Researcher: A tryptophan stands out on the helical face of our target, a bacterial four helix bundle protein. The target sequence is: MATWTRFEELDAWKKARELNKRVYRLTRQPPMSKDYGLCDQMRRSSLSVMCNIAEGFERGSRNEFIQFLGYAKGSAGEVRAQLVAAIDAPYIDEATFEEMTALAVQVGQVIAGLIRYLQRSGIRGPRHQTFADAE

The starting minibinder, 83 residues long, is: MTAEEIVEKIKKQIEKVKDGEAHELVKVFLIVRRNKEILTPEAIDKVIEAIREKIKKLNDEVNKETFEDLIKYLKALKRKKAQ

Structure prediction before any mutation:
């Protein structure tokens, strides 16, 4: 049985952290590092994935957790769009684009899986919509 | 909570941030985001100073750069409150 007491234990958070580390390292590299606007946006989006997962977890209700996981999934989608801008510029090669895009997609998939898990728990009835999923 | 109490809470959380750890840094962002309406320009300046002092003690480039991004956010928040 999956039991989480801290958000850093979540696979979704761990994968989001991996994406964020890779985004920070990528945006440090020229020529991309010279595009301050794109770098700032990409860093913000990847950090938002981590922050939204953490905030949803800390809110302590399943419905709020699902809501914030939705925001986190959206932020992972923003990174995917920003990677398209990066290869179109061009700032990155196709191998980097494919590798980074695959990671961002995987983050979204792990988040979606967690959402489905939480939604399945709520199918048991209206009274279960308020369970404390932050324990 | 007063702005001053929030500043102290943020400073304590900043002190927990260590090299190679992202989760304690993310908690700093959460406290700031949750209390942005209460934070005064003066409180924001104190938080920025605490972050700058913490950056001097870190070796982890990602954590240092993430803190620099938080400073950018705080400066933008301060400007918005001045309008």
């Amino acid at each position: 049985m999956a039991t989480w007491t801290r958000f850093e234990e979540l696979d979704a958070w761990k994968k989001a952290r991996e994406l964020n580390k890779r985004v920070y390292r990528l945006t440090r590299q020229p020529p991309m590092s010279k595009d301050y606007g794109l770098c700032d946006q990409m860093r913000r989006s990847s950090l938002s994935v981590m922050c939204n997962i953490a905030e949803g977890f800390e809110r302590g209700s399943r419905n709020e957790f699902i809501q914030f996981l939705g925001y986190a999934k959206g932020s992972a989608g923003e990174v995917r769009a920003q990677l398209v801008a990066a290869i179109d510029a061009p700032y990155i090669d196709e191998a980097t684009f494919e590798e980074m895009t695959a990671l961002a997609v995987q983050v979204g998939q792990v988040i979606a899986g967690l959402i489905r898990y939480l939604q399945r728990s709520g199918i048991r009835g209206p009274r279960h919509q308020t369970f404390a999923d932050a324990e | 909570m007063t702005a001053e109490e929030i500043v102290e809470k943020i400073k304590k959380q900043i002190e927990k941030v260590k090299d190679g750890e992202a989760h304690e840094l993310v908690k700093v962002f959460l406290i700031v985001r949750r209390n942005k309406e209460i934070l005064t320009p003066e409180a924001i300046d104190k938080v920025i100073e605490a972050i700058r002092e913490k950056i001097k003690k870190l070796n982890d480039e990602v954590n240092k750069e993430t803190f620099e991004d938080l400073i950018k956010y705080l400066k933008a928040l301060k400007r918005k409150k001045a309008q």

Modeller: Every structure and binding effect here is inferred by computation, not observed. That tryptophan is the target's Trp13. The binder's helix 2 lies against it and the target's Phe7, Met50 and Cys51, while helix 4 covers the target's Tyr24 and nearby charged residues. Each design is compared with the best so far, the incumbent.

Researcher: The binder's Arg34, in helix 2, only grazes the target's Glu55, Glu58 and Arg59. With tyrosine in place of Arg34, would binding get stronger?

Modeller: No, it is predicted to weaken, so the starting design stays. Tyrosine finds no lasting contact, and the positive charge may have been useful near those glutamates.

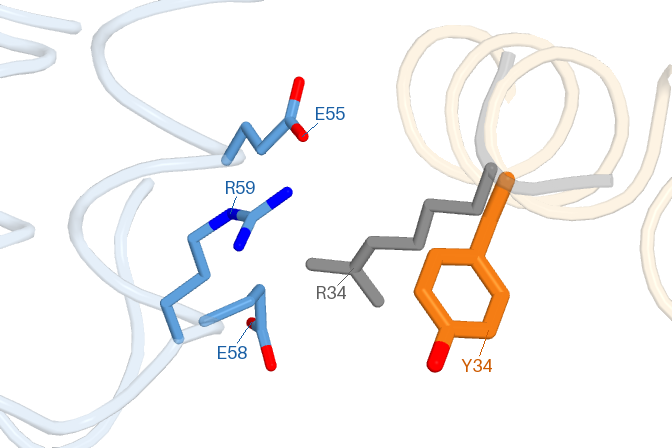
Tyrosine in place of Arg34, with the old side chain gray, the new one orange and the target's Glu55, Glu58 and Arg59 blue. The close-ups each come from a single predicted structure, whose polar contacts are dashed; some don't hold up in repeat predictions, and the text doesn't count them.

Researcher: In helix 4, the binder's Thr66 rests on the target's Leu47. Characterise the effect of valine in place of Thr66.

Modeller: Favourable: predicted binding improves, and this becomes the incumbent. Valine touches the target's Tyr24 as well as Leu47. It keeps threonine's branched shape but exchanges a hydroxyl for a methyl, which probably suits these nonpolar neighbours.

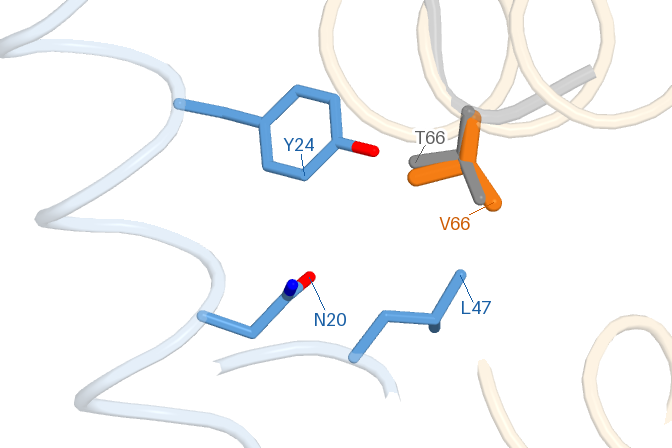
Valine in place of Thr66, with the target's Asn20, Tyr24 and Leu47.

Researcher: In helix 2, the binder's Leu30 lies against the target's Ala54 and Glu55, while Arg34 now forms a salt bridge to Glu55, near the target's Arg59. Verdict on arginine in place of Leu30 plus tyrosine in place of Arg34?

Modeller: Strongly detrimental in the prediction, with no reliable bound arrangement. Burying a charge at position 30 may add to the tyrosine's earlier cost, but there are no contacts to confirm that.

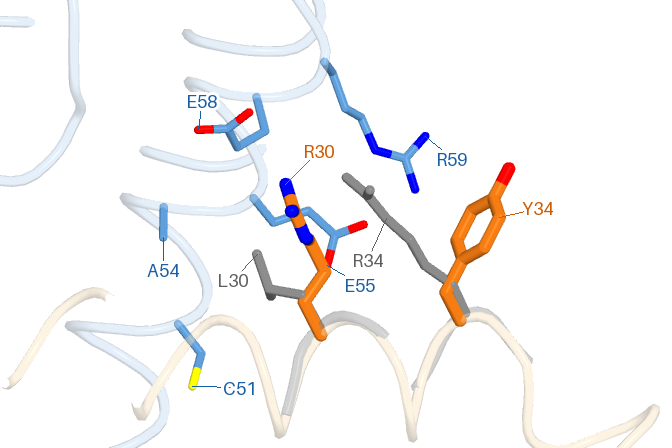
Arginine in place of Leu30 and tyrosine in place of Arg34, overlaid on the earlier pose, with the target's Cys51, Ala54, Glu55, Glu58 and Arg59.

Researcher: The binder's Val66 sits against the target's Tyr24 and Leu47. Would histidine in place of Val66 be worth keeping?

Modeller: No, predicted binding declines. Histidine retains both neighbours and adds a hydrogen bond to the target's Asn20, but the binder's Val62 loses Tyr24. The larger, polar ring seems to disturb more than its new bond repays.

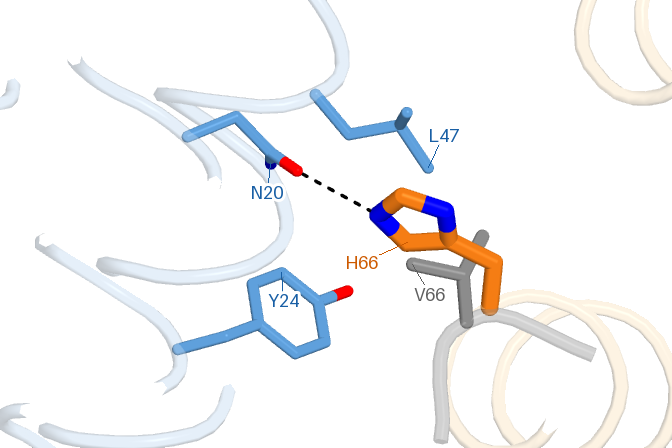
Histidine in place of Val66, with the target's Asn20, Tyr24 and Leu47.

Researcher: The binder's Ala22 begins helix 2, touching the target's Trp13 and Arg17. How does proline in place of Ala22 alter the interaction?

Modeller: The modelled interaction is greatly diminished. Proline keeps Arg17 but loses Trp13. Its ring constrains the backbone and may prevent the close approach that alanine's methyl allows.

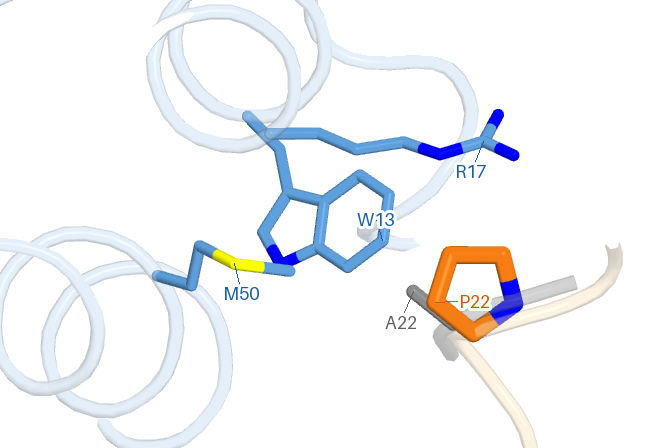
Proline in place of Ala22, with the target's Trp13, Arg17 and Met50.

Researcher: Just before that alanine, the binder's loop residue Glu21 brushes the target's Arg17. What is expected from leucine in place of Glu21 with lysine in place of Ala22?

Modeller: Probably much diminished binding, and the binder cannot be placed with confidence. Lysine could crowd the target's Trp13 and repel Arg17, though its effect cannot be separated from leucine's.

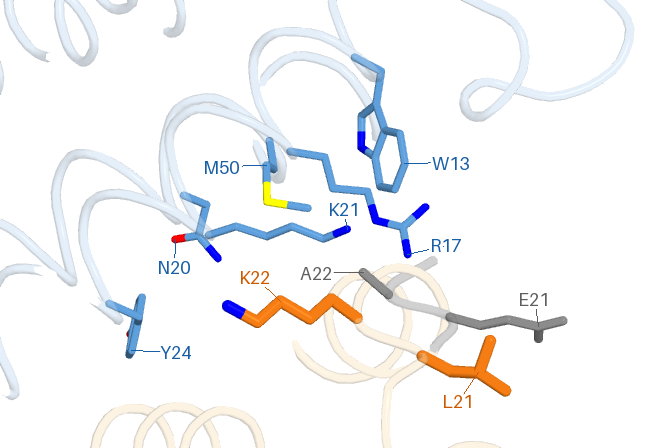
Leucine in place of Glu21 and lysine in place of Ala22, with target residues including Trp13, Arg17 and Lys21.

Researcher: The binder's Phe29, in helix 2, covers the target's Leu47 and Cys51. With valine in place of Phe29, would binding get stronger?

Modeller: Yes, it is predicted to strengthen, and Val29 joins Val66 in the incumbent. Valine keeps Cys51 but no longer reaches Leu47, so the contacts do not explain the gain.

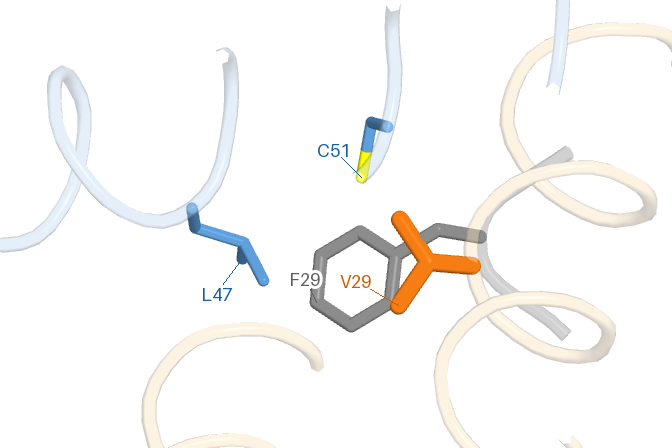
Valine in place of Phe29, with the target's Leu47 and Cys51.

Researcher: The binder's Val29 touches the target's Cys51, while Tyr73, in binder helix 4, has no consistent partner. Characterise phenylalanine in place of Val29 together with tryptophan in place of Tyr73.

Modeller: Favourable: computed binding improves, giving an incumbent with Phe29, Val66 and Trp73. Phe29 regains the target's Leu47. Trp73 hydrogen bonds to the target's Asp40 and lies against Arg44 and Leu47. Elsewhere, the binder's Arg33 gains a hydrogen bond to the target's Asn52, the binder's Lys72 pairs with Asp40, and the target's Arg43 switches its salt bridge from the binder's Glu65 to Asp69.

Restoring Phe29 leaves Trp73 as the only difference from the earlier Val66 incumbent, so the gain over that design belongs to tryptophan. Its broad ring and NH donor probably suit this partly nonpolar, partly charged patch.

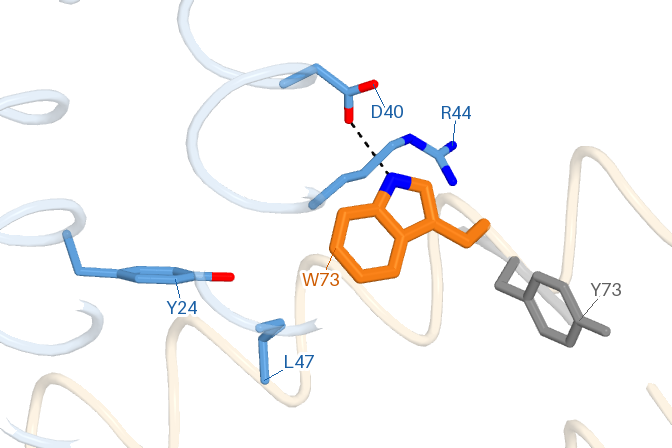
Tryptophan in place of Tyr73, with the target's Tyr24, Asp40, Arg44 and Leu47.

Researcher: The binder's His23, in helix 2, nestles against the target's Phe7, Glu8 and Trp13, and Trp73 holds the patch you just described. How does glutamate in place of His23, with arginine in place of Trp73, alter the interaction?

Modeller: It is sharply diminished in the prediction. Glu23 forms a salt bridge to the target's Arg17 but loses Phe7. Arg73 gives up tryptophan's contacts and brings positive charge near the target's Arg44. The binder's Val26 and Leu30 also lose the target's Trp13 and Cys51, respectively. Poorer packing and repulsion may both contribute.

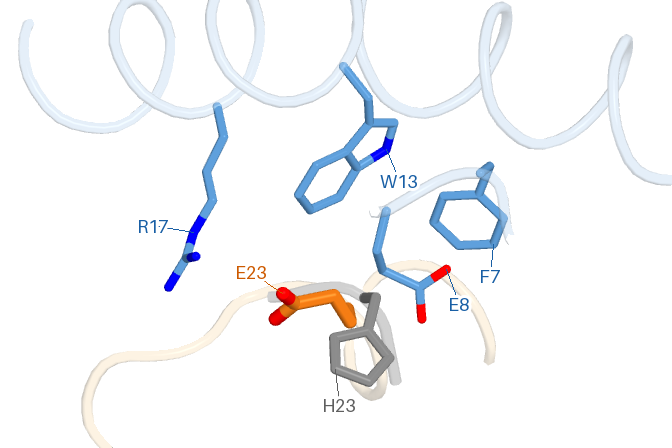
Glutamate in place of His23, with the target's Phe7, Glu8, Trp13 and Arg17.

Researcher: The binder's Val26, in helix 2, meets the target's Trp13, Met50 and Cys51. Verdict on phenylalanine in place of Val26?

Modeller: Highly detrimental to predicted binding, and no dependable complex emerges. Both side chains are nonpolar, so the likely problem is a ring too large for the space.

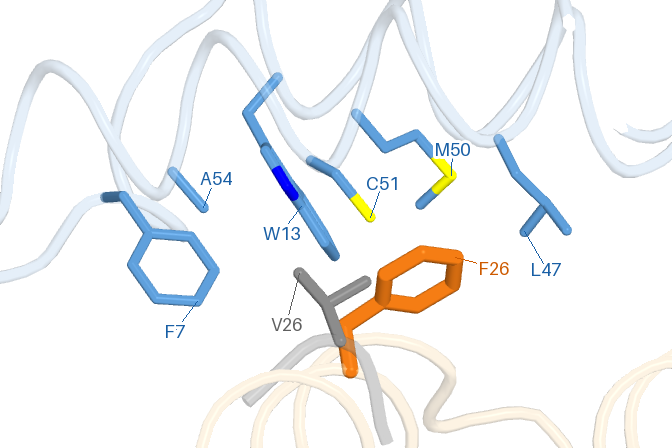
Phenylalanine in place of Val26, with target residues including Phe7, Trp13, Met50 and Cys51.

Researcher: Back at the target's Phe7, Glu8 and Trp13, would isoleucine in place of the binder's His23 be worth keeping?

Modeller: No, predicted binding declines steeply. Isoleucine retains Phe7 and Glu8 but loses Trp13, and the binder's Lys27 comes near the target's like-charged Arg6. Neither isoleucine nor glutamate reaches both aromatic neighbours, suggesting that histidine's flat ring fits especially well.

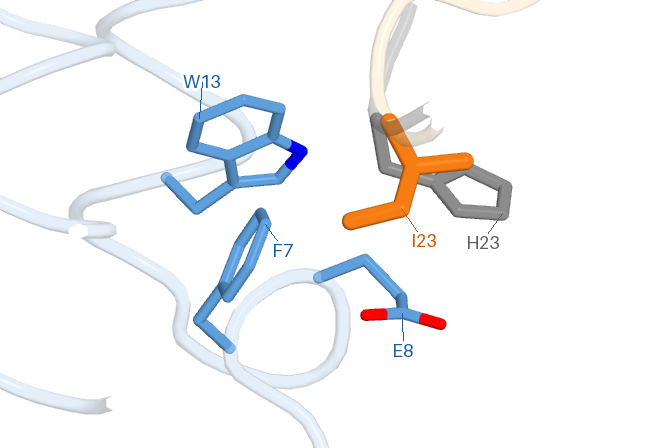
Isoleucine in place of His23, with the target's Phe7, Glu8 and Trp13.

Researcher: The binder's Leu30 now touches the target's Cys51, Ala54 and Glu55, and Val66 touches the target's Tyr24 and Leu47. What is expected from asparagine in place of Leu30 with alanine in place of Val66?

Modeller: Probably far weaker binding, with no trustworthy placement of the binder. Both helices give up nonpolar surface, a plausible cause, although neither substitution is isolated.

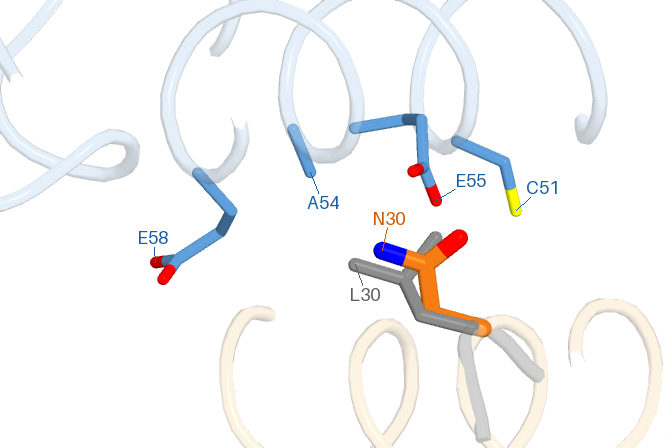
Asparagine in place of Leu30, overlaid on the earlier pose, with the target's Cys51, Ala54, Glu55 and Glu58.

Researcher: The binder's Ala22 touches the target's Trp13 and Arg17. Its Asp69, in helix 4, hydrogen bonds to the target's Tyr24 and pairs with Arg43. With aspartate in place of Ala22 and phenylalanine in place of Asp69, would binding get stronger?

Modeller: No, it is predicted to weaken greatly. Asp22 gains a salt bridge to Arg17 but loses Trp13. Phe69 lies against the target's Arg44 and Leu47 instead of its former partners, and the binder's Trp73 loses its hydrogen bond to the target's Asp40. The new contacts apparently fail to replace the old, and either substitution could be responsible.

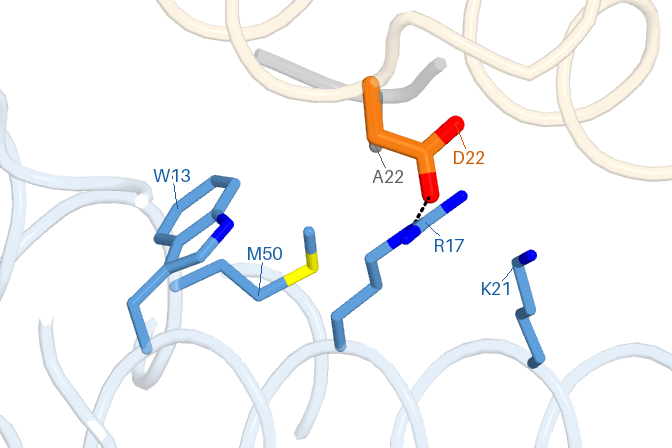
Aspartate in place of Ala22, with the target's Trp13, Arg17, Lys21 and Met50.

Researcher: The binder's Glu65, in helix 4, leans on the target's Tyr24 and forms a salt bridge with Arg28. Characterise valine in place of Glu65.

Modeller: Very unfavourable: modelled binding suffers, and the binder's position becomes uncertain. Short, uncharged valine cannot pair with arginine and is less suited to a helix, either of which may matter.

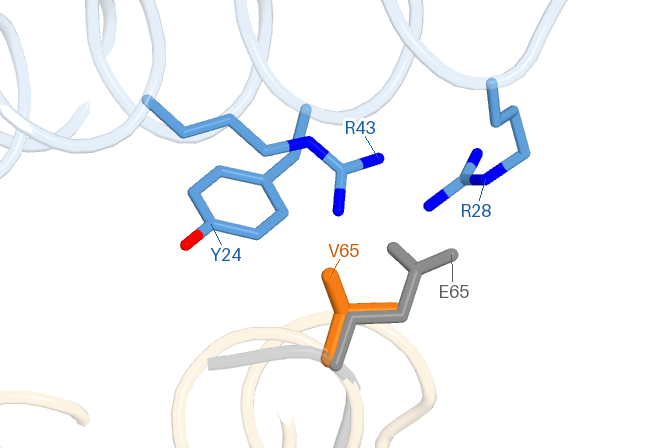
Valine in place of Glu65, overlaid on the earlier pose, with the target's Tyr24, Arg28 and Arg43.

Researcher: The binder's Glu21 only skims the target's Arg17. Verdict on arginine in place of Glu21?

Modeller: Detrimental, by prediction. Arg21 has no stable partner, the binder's Gly20 loses its backbone hydrogen bond to Arg17, and Ala22 loses the target's Trp13. Reversing the charge near Arg17 may shift the loop, so even a peripheral residue can matter.

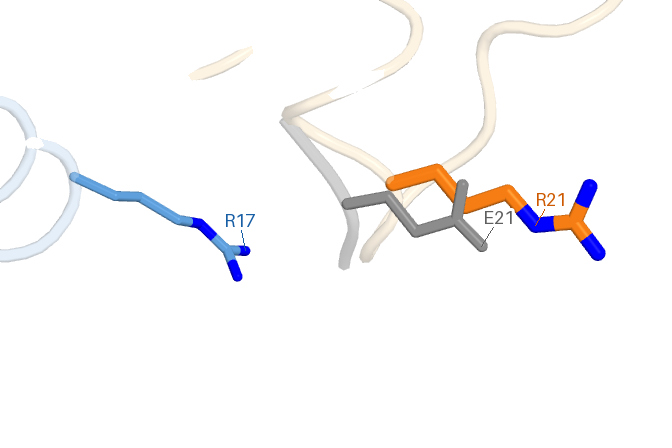
Arginine in place of Glu21, with the target's Arg17.

Researcher: The binder's Asp69 links the target's Tyr24 and Arg43. Would leucine in place of Asp69 be worth keeping?

Modeller: No, computed binding falls a long way. The binder adopts a different pose, with Leu69 just grazing the target's Ala81 and Val84. Leucine makes neither the hydrogen bond nor the salt bridge, which suggests those bonds help position helix 4.

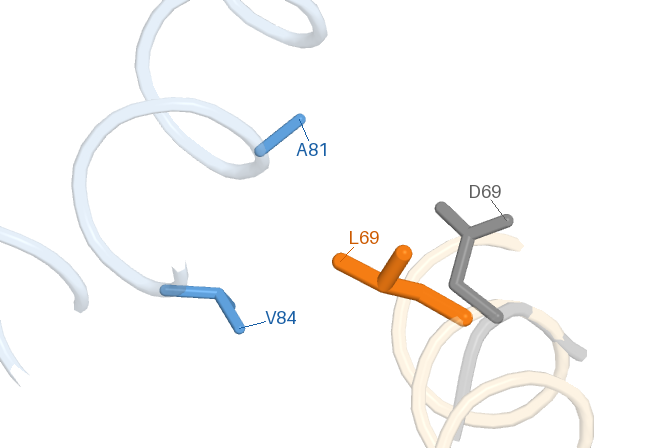
Leucine in place of Asp69, with the old binder overlaid on the new pose beside the target's Ala81 and Val84.

Researcher: Which design is best overall?

Modeller: The one with valine in place of Thr66 and tryptophan in place of Tyr73, with Phe29 restored. It is predicted to bind far better than the start, through a confidently modelled interface. Its sequence is: MTAEEIVEKIKKQIEKVKDGEAHELVKVFLIVRRNKEILTPEAIDKVIEAIREKIKKLNDEVNKEVFEDLIKWLKALKRKKAQ

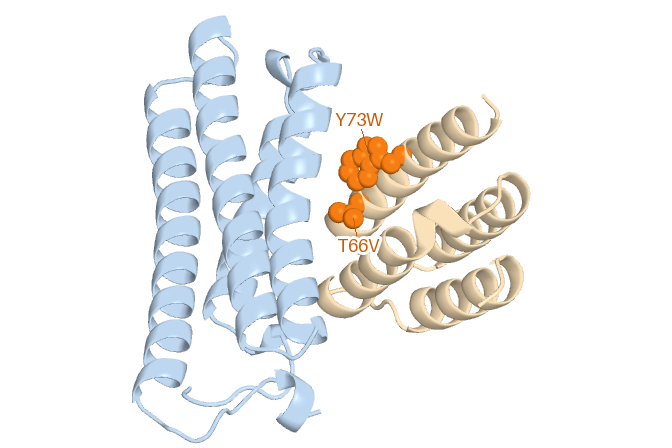
The final complex, with the target pale blue, the binder pale orange and the binder's Val66 and Trp73 side chains as orange spheres.

Researcher: What does this target want from a binder?

Modeller: On binder helix 2, the predictions favour a close fit around the target's Trp13 and Cys51: small Ala22, the ring of His23, compact Val26 and probably nonpolar Leu30. Position 29 accepts phenylalanine or valine, though valine is untested alongside Trp73. At the edges, they favour keeping the binder's Glu21 and Arg34 near opposite charges.

On helix 4, they favour nonpolar Val66 against the target's Tyr24 and Leu47, and Trp73 across its Asp40, Arg44 and Leu47. The binder's acidic Glu65 and Asp69 complement the target's Arg28 and Arg43. The predictions argue against removing those acids, adding bulk at binder positions 22, 26 or 66, or trading close aromatic packing for a new polar bond.